A tyrosine on a loop is the only aromatic residue in this site on phosphoribosylpyrophosphate synthetase from Saprospirales. The site also takes in a helix, several strands and an acidic loop. The binder is a nanobody, and both chains are numbered sequentially rather than by an antibody scheme. Nothing here is measured in a laboratory: all structures and binding effects are computed predictions.

Target sequence, possibly a single domain: MKLSKYRTMVDALNKLSQKGYKNGFKLRDKFLESLGSGKKYRPEDLCIVEYHRFEGETNPSDMSVVFALRSKNGEKGTVVSSYGTYANMSLISFLDKVKIQDRTAVAGK

Starting nanobody: QVQLQESGGGLVQPGGSLRLSCAASGSSFRIVTAGWYRQAPGKQREQVATIDSKGKTTYADSVKGRFTISRDNAKNTVYLQMNSLKPEDTAVYYCNALTVDSDGFKTLSWGQGTQVTVSS

Predicted complex (target, then binder):
Amino acid sequence: MKLSKYRTMVDALNKLSQKGYKNGFKLRDKFLESLGSGKKYRPEDLCIVEYHRFEGETNPSDMSVVFALRSKNGEKGTVVSSYGTYANMSLISFLDKVKIQDRTAVAGK
Amino acid sequence: QVQLQESGGGLVQPGGSLRLSCAASGSSFRIVTAGWYRQAPGKQREQVATIDSKGKTTYADSVKGRFTISRDNAKNTVYLQMNSLKPEDTAVYYCNALTVDSDGFKTLSWGQGTQVTVSS
């Protein structure tokens, strides 16, 4: 597991935007939809380039992970997955199927 | 999506005060963390103040004791009270908010910015 080098989630999102990860993604049905392009992706269409874990404000077990994603067609964006009390299990299941790029990234599980 | 609308900027003399407001609108959301940032011409955007869901605040050293961030959760509004304003406070002020919706999705939204000008 890799701890985030960013102090806050907002810091991470701002820096990722500067790296080209400008648009948010949201899970719509079985697809992750880009809020910028409107394109829909299956897990096999994406890879996780990096991820950063942040503990919950009230309860540390209520953590969140910011994922930087790249699609097969070159689109870059981010998605935030929450764990614990506010978890979205469909999003977690989707992201579990997405391959992690072979670099220094370590999952925050 | 959550939209943020800033207001309260303007022209003020040194030593004066302004209160900025940042109203968040959208369906089925709550603000997790909000903040105020500023950018003067030719400079990088800098963090001015943040407030989390429990009301814990942070401030840039340059504004401590003069600026106060607060939030009204019932109105989904974040405020920046700016007192003892100085010419070096002149900048475009932006708010942001990290929000979570009823499905657990977190997104970061920014306002359009409001100009604050402090000059004699």
């Amino acid at each position: 597991m890799k701890l985030s080098k960013y102090r806050t989630m907002v810091d991470a999102l701002n820096k990722l935007s500067q790296k080209g990860y400008k648009n948010g993604f949201k899970l719509r049905d079985k697809f992750l939809e880009s809020l910028g392009s409107g394109k829909k992706y299956r897990p096999e269409d994406l890879c996780i380039v990096e991820y950063h874990r942040f503990e919950g404000e009230t309860n540390p077990s209520d953590m969140s992970v910011v994922f930087a994603l790249r699609s097969k067609n070159g689109e870059k964006g981010t998605v935030v997955s929450s764990y614990g009390t506010y978890a979205n299990m469909s999003l977690i299941s989707f992201l579990d199927k997405v391959k992690i790029q072979d670099r220094t990234a370590v999952a925050g599980k | 999506q959550v939209q943020l609308q800033e207001s309260g900027g303007g022209l003020v003399q040194p030593g004066g005060s302004l209160r900025l407001s940042c109203a968040a609108s959208g369906s089925s959301f709550r603000i997790v963390t909000a903040g105020w940032y500023r950018q003067a011409p030719g400079k990088q955007r800098e963090q001015v103040a943040t407030i989390d869901s429990k009301g814990k605040t942070t401030y840039a050293d340059s504004v401590k004791g003069r600026f106060t961030i607060s939030r009204d959760n019932a109105k989904n509004t974040v405020y920046l009270q700016m007192n003892s304003l100085k010419p070096e406070d002149t900048a475009v002020y932006y708010c942001n908010a990290l929000t979570v919706d009823s499905d657990g999705f977190k997104t970061l939204s920014w306002g359009q910015g409001t100009q604050v000008t402090v000059s004699s």

At the start, CDR3 supplies most of the contacts, reaching the target's helix (M9, V10, L13), strands (K26, L27, V80) and loop residue N88. Each trial mutates the parent sequence, meaning the best nanobody so far, and is compared with it.

## Trial 1

Problem: What does K to D at position 54, in CDR2, do?

Solution: The design ranks about the same, so the parent sequence stays. The lysine only grazes target T58, while the aspartate lies near the like charge of target E57. Little is given up, and any repulsion seems too weak to matter.

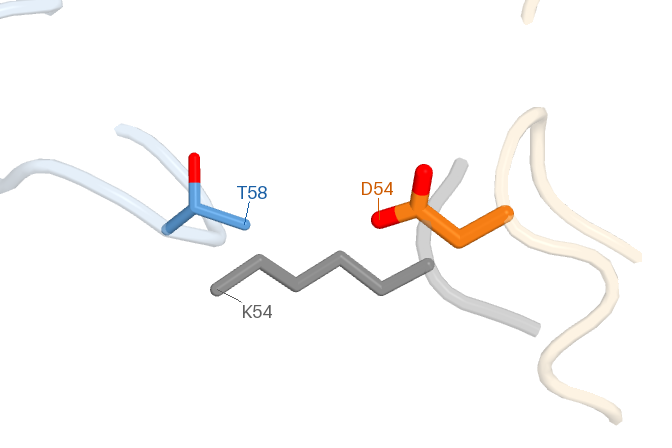
K to D at position 54 near target T58, with the old side chain gray, the new one orange and target residues blue. Here and below, any dashes link polar atoms that lie close in one sampled model; only those that persist from model to model count as bonds in the text.

## Trial 2

Problem: How does D to W at position 101, in CDR3, fare?

Solution: Computed binding is essentially unchanged, and the mutation is not kept. The aspartate forms a salt bridge with target K26, which tryptophan merely brushes. The bridge appears dispensable, perhaps because water competes for both charges.

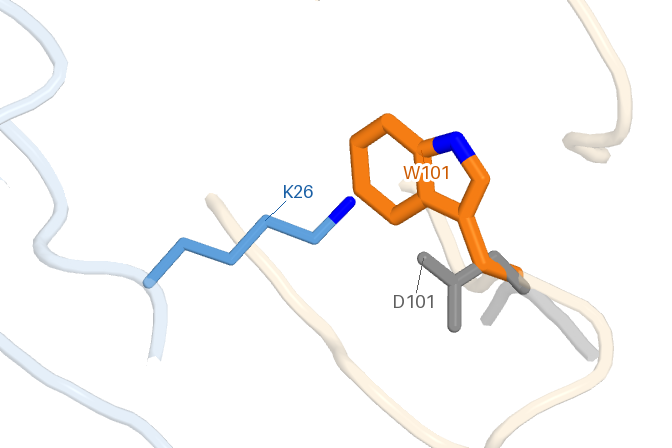
D to W at position 101, with target K26.

## Trial 3

Problem: What follows from F to W at position 105, in CDR3?

Solution: The ranking holds level, and F105 stays. Phenylalanine rests against target K26, L27, N88 and L91, and tryptophan keeps all but N88. A larger ring fits, with no apparent benefit.

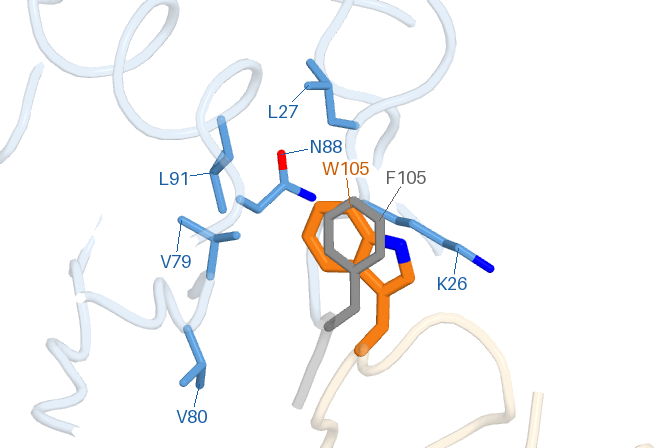
F to W at position 105, among target K26, L27, N88 and L91.

## Trial 4

Problem: What happens with L to M at position 98 and F to I at position 105, both in CDR3?

Solution: The design ranks lower and is dropped. In the parent sequence, L98 lies against target M9 and V10, and F105 against the patch around target L27. The mutant cannot be placed confidently. Both side chains stay hydrophobic, so shape may matter, but neither mutation can be singled out.

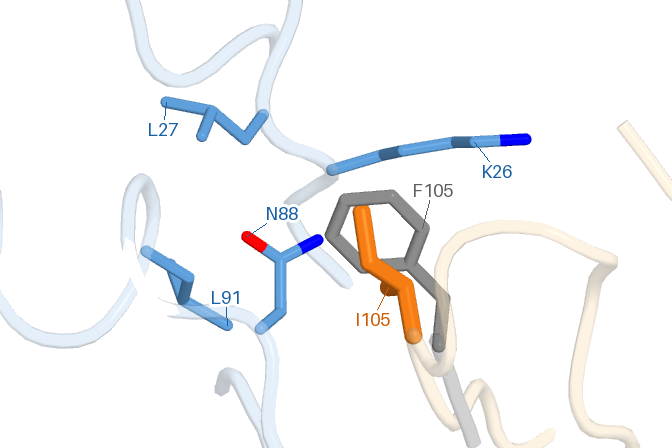
F to I at position 105, with target K26, L27, N88 and L91.

## Trial 5

Problem: What is the effect of D to G at position 52, in CDR2?

Solution: Computed binding hardly moves, and the parent sequence stands. The aspartate sits near the negative charge of target E57, whereas glycine makes no lasting contact. Binder Q1 also comes to rest on target L35. Removing the like charge brings no evident gain, suggesting that it costs little.

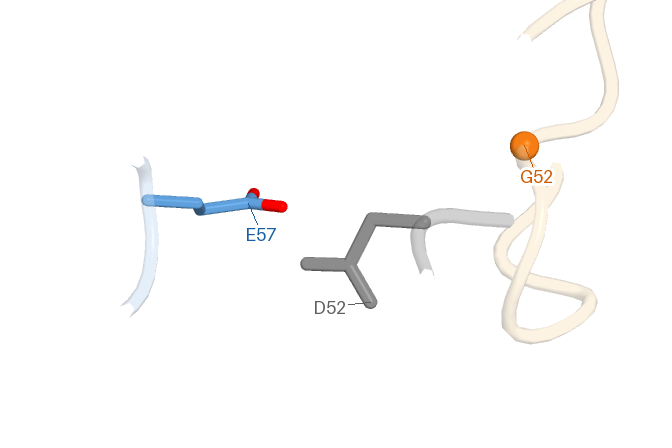
D to G at position 52, near target E57.

## Trial 6

Problem: How does the design respond to G to H at position 104, in CDR3?

Solution: It ranks higher and becomes the parent sequence. Glycine has no persistent contact, but histidine lies against the site's tyrosine, target Y86. Binder Q1 again meets target L35. Ring-to-ring packing where there was no side chain is the likely source of the gain.

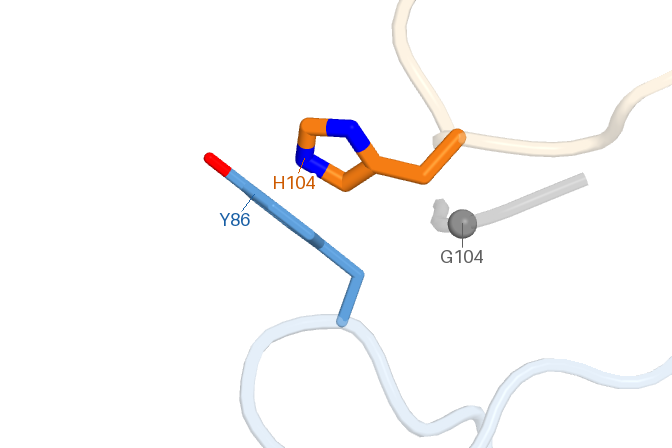
G to H at position 104, with target Y86.

## Trial 7

Problem: What comes of L to Y at position 108, in CDR3?

Solution: Computed binding goes down, so L108 stays. Leucine packs against target L13. Tyrosine touches both L13 and V10 of the target and hydrogen-bonds to the V10 backbone. Elsewhere, binder K106 gains a hydrogen bond to target S82, while binder L98 loses target V10. The added contacts do not explain the drop, though the ring may crowd L98.

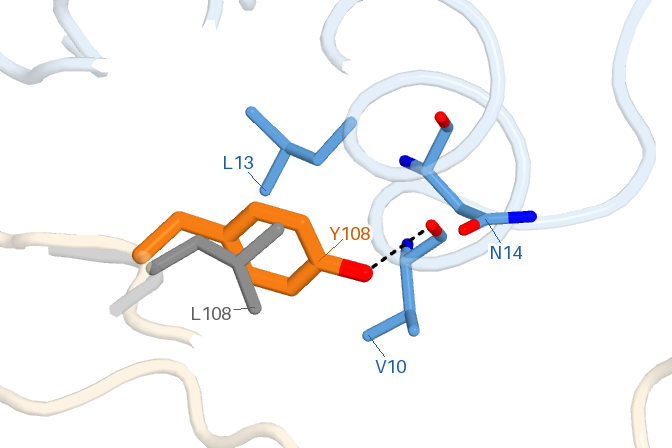
L to Y at position 108, with target V10, L13 and N14.

## Trial 8

Problem: What do F to L at position 105 and L to E at position 108 do together?

Solution: The design ranks far lower and is discarded. No reliable pose replaces the packing of F105 around target L27 and of L108 on target L13. A charge against the hydrophobic helix face is a plausible cause, but the pair does not isolate it.

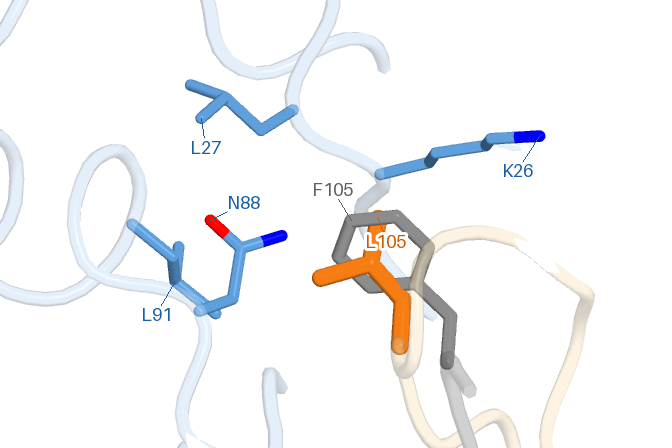
F to L at position 105, with target K26, L27, N88 and L91.

## Trial 9

Problem: How does K to N at position 106, in CDR3, turn out?

Solution: The nanobody is much less likely to bind, by the model, and K106 stays. Lysine lies against target V80, probably using its long hydrocarbon stem. The asparagine variant has no dependable pose, and its short, polar side chain may be unable to cover that strand.

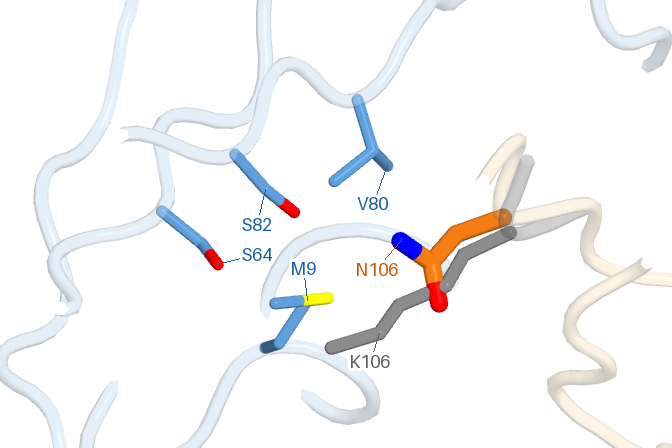
K to N at position 106, with target M9, S64, V80 and S82.

## Trial 10

Problem: What does L to S at position 108 do on its own?

Solution: Computed binding falls sharply, and the parent sequence is retained. Leucine covers target L13, while the serine variant cannot be positioned with confidence. Together with the tyrosine result, this suggests a need for a medium-sized hydrophobic side chain.

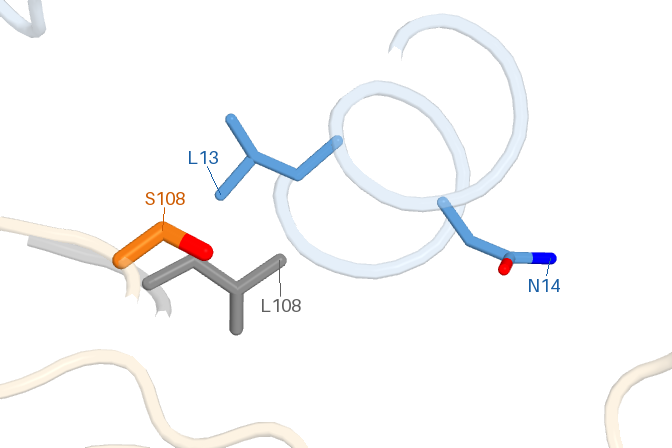
L to S at position 108, with target L13 and N14.

## Trial 11

Problem: What is the result of T to E at position 33, in CDR1?

Solution: Computed binding goes up, and E33 is carried forward. Threonine touches only target V10. Glutamate lies along target T8, M9 and V10 and hydrogen-bonds to the backbone of the last two. They begin a helix, where free backbone NH groups suit a carboxylate, so glutamate probably caps it.

Other contacts shift too. Binder R30 forms a salt bridge with target E57, and target R7 gains a hydrogen bond from binder T50 and a salt bridge with binder D52. Binder Q1, L98 and W110 lose target L35, V10 and N14, respectively.

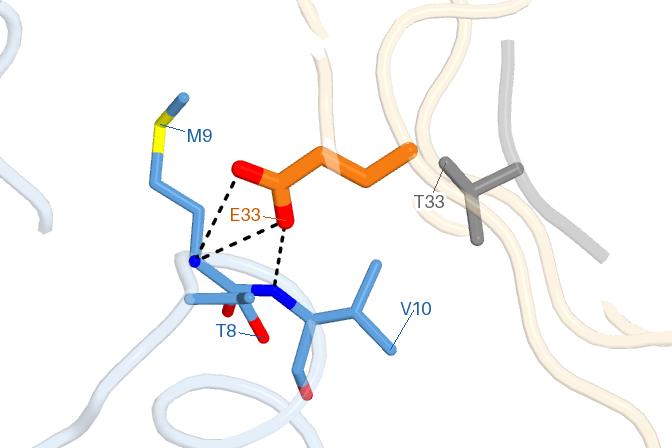
T to E at position 33, with target T8, M9 and V10.

## Trial 12

Problem: What happens with K to L at position 54 and L to R at position 108?

Solution: This pair ranks far lower and is not kept. In the parent sequence, K54 rests on target E57 and L108 on target V10 and L13. The mutant's placement is uncertain. Earlier trials make position 108 the stronger suspect, though the effects cannot be separated.

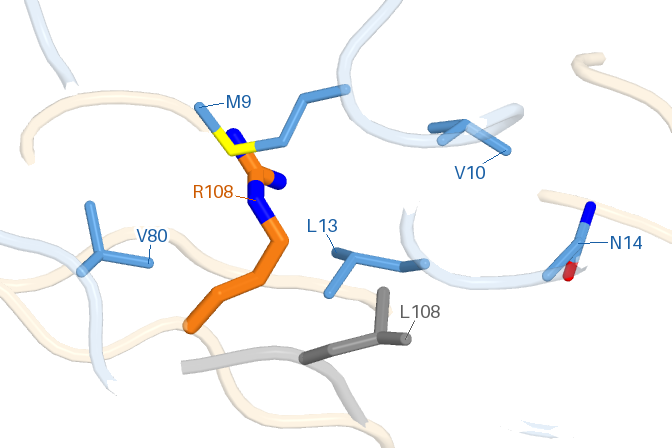
L to R at position 108, with target M9, V10, L13, N14 and V80.

## Trial 13

Problem: How does L to G at position 98 fare?

Solution: By the model, the design is far less likely to bind, so L98 stays. Leucine packs against target M9, and with glycine no trustworthy pose emerges. Removing the side chain probably leaves a hydrophobic gap and may loosen CDR3.

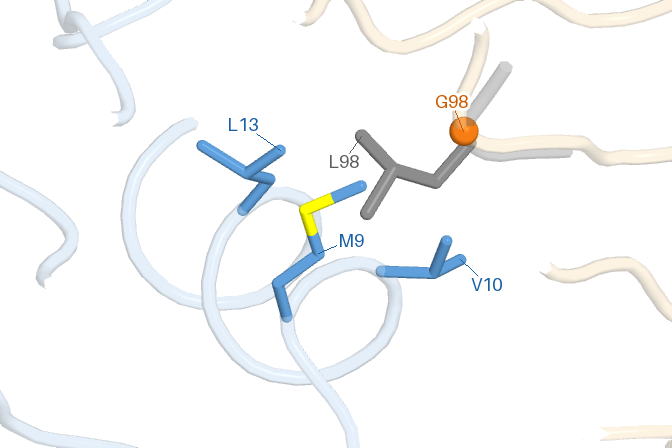
L to G at position 98, with target M9, V10 and L13.

## Trial 14

Problem: What follows from H to G at position 104?

Solution: The reversal ranks lower, and H104 is retained. Histidine lies against target Y86, whereas glycine only skims target S82. Binder R30 and S53 also lose target E57, and binder D52 loses its bridge to target R7. The ring may therefore steady more of the interface than it touches.

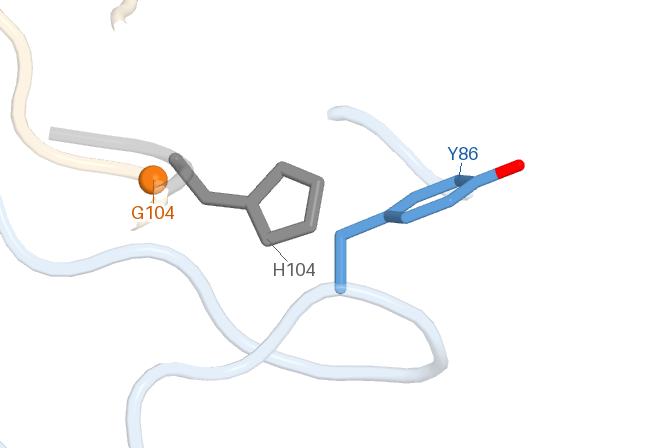
H to G at position 104, with target Y86.

## Trial 15

Problem: What comes of E to T at position 33 with K to Y at position 106?

Solution: Computed binding goes down steeply, and the parent sequence stands. There, E33 bonds to the target's helix backbone, while K106 touches target M9 and V80 and hydrogen-bonds to target S64 and S82. The mutant yields no convincing pose. Losing the helix cap probably contributes, but tyrosine cannot be judged separately.

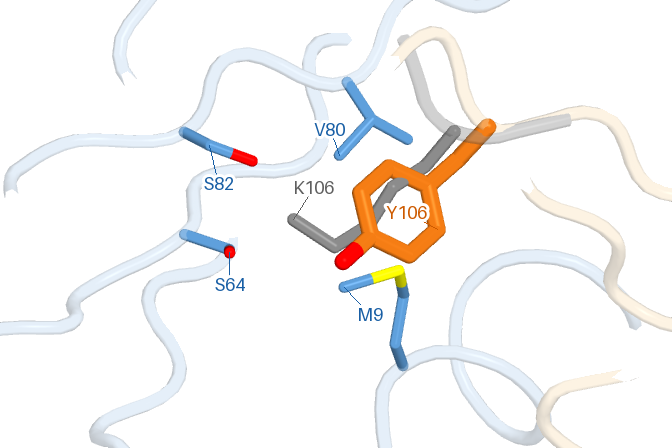
K to Y at position 106, with target M9, S64, V80 and S82.

## Trial 16

Problem: What does D to P at position 52 do?

Solution: The design ranks about level, and D52 stays. Its salt bridge with target R7 gives way to faint proline contact with target R7 and T8. Binder K56 gains a backbone hydrogen bond with that arginine, while binder R30 and S53 lose target E57 and binder K106 loses target M9. As with glycine, the position seems tolerant.

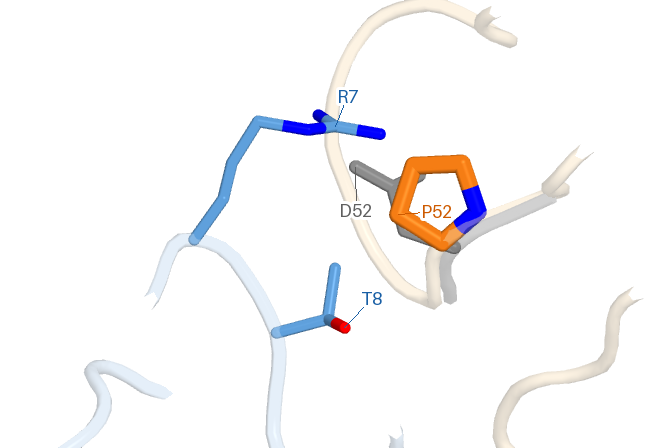
D to P at position 52, with target R7 and T8.

## Trial 17

Problem: What is the effect of F to Q at position 105?

Solution: The design ranks far higher and becomes the parent sequence. Glutamine gives up phenylalanine's contacts with target N88 and L91, keeps target K26 and L27, and hydrogen-bonds to the L27 backbone. Binder H104 also reaches target A87, and binder T107 meets target L35. An amide can pair with a strand's backbone as the hydrophobic side chains tried here cannot, which probably explains the gain.

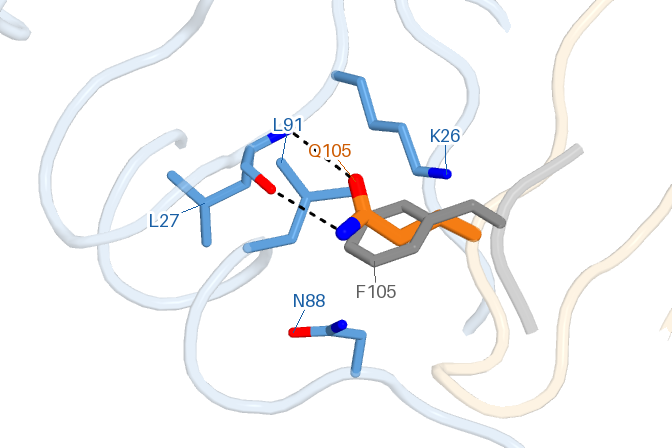
F to Q at position 105, with target K26, L27, N88 and L91.

## Trial 18

Problem: How do V to R at position 100 and K to Y at position 106, both in CDR3, fare together?

Solution: The nanobody is more likely to bind, by the model, and both mutations are kept. Valine has no regular contact, whereas arginine forms a salt bridge with target E57 and lies against target Y86. Tyrosine packs on target V80 and S82, retaining lysine's hydrogen bond to S82 but not its contacts with target M9 and S64.

Binder K54 gains a salt bridge with target E55, binder H104 bonds to the backbone of target Y86 and A87, and binder T107 leaves target L35. Arginine suits an acid beside a ring, but neither mutation earns the credit alone. Tyrosine is evidently acceptable in this setting, despite trial 15.

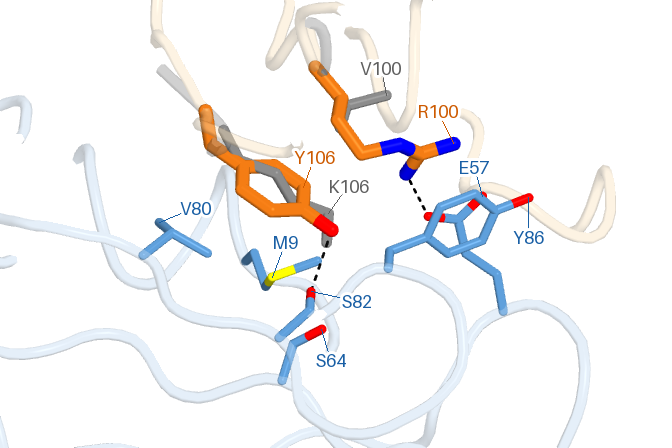
V to R at position 100 and K to Y at position 106, with target E57, V80, S82 and Y86.

## Trial 19

Problem: What happens with L to I at position 98?

Solution: Computed binding goes down, so L98 stays. Leucine touches target M9 and L13, and isoleucine keeps both and adds target V10. The contacts do not account for the loss, though branching nearer the backbone may fit less well.

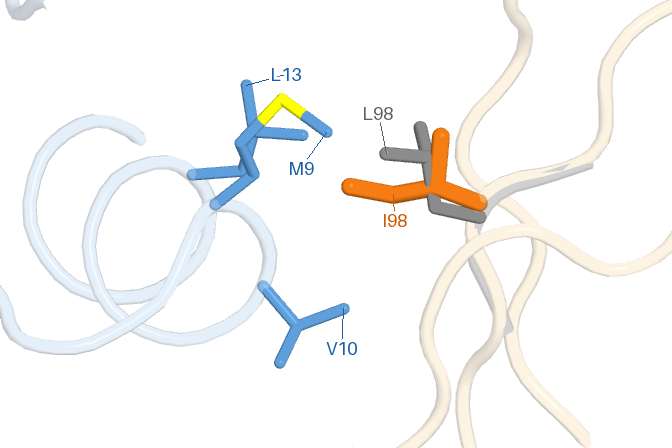
L to I at position 98, with target M9, V10 and L13.

## What this target wants

The best design comes from trial 18 and ranks far higher than the start, with a confidently predicted interface. It carries the new residues E33, R100, H104, Q105 and Y106.

Final nanobody: QVQLQESGGGLVQPGGSLRLSCAASGSSFRIVEAGWYRQAPGKQREQVATIDSKGKTTYADSVKGRFTISRDNAKNTVYLQMNSLKPEDTAVYYCNALTRDSDHQYTLSWGQGTQVTVSS

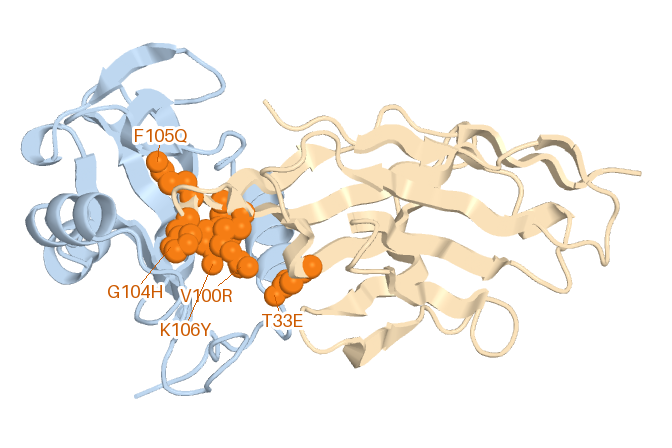
The final complex, with the target pale blue, the binder pale orange and side chains that differ from the start as orange spheres.

The predictions favor side chains that hydrogen-bond to the target's backbone: glutamate at binder position 33 for the start of the helix, and glutamine at 105 for the strand at target L27. They favor leucines at binder positions 98 and 108 against target M9, V10 and L13, and histidine at 104 against target Y86. Position 106 appears to need a long or large side chain that covers target V80 and bonds to target S82. Tyrosine there is favored together with arginine at 100, which reaches target E57.

Binder positions 52, 54 and 101 tolerate the single mutations tried, without gain. The predictions argue against shrinking, enlarging or reshaping the two leucines, against glycine at 104 and against asparagine at 106. Charge at 108 also looks unfavorable, though it is tested only in pairs.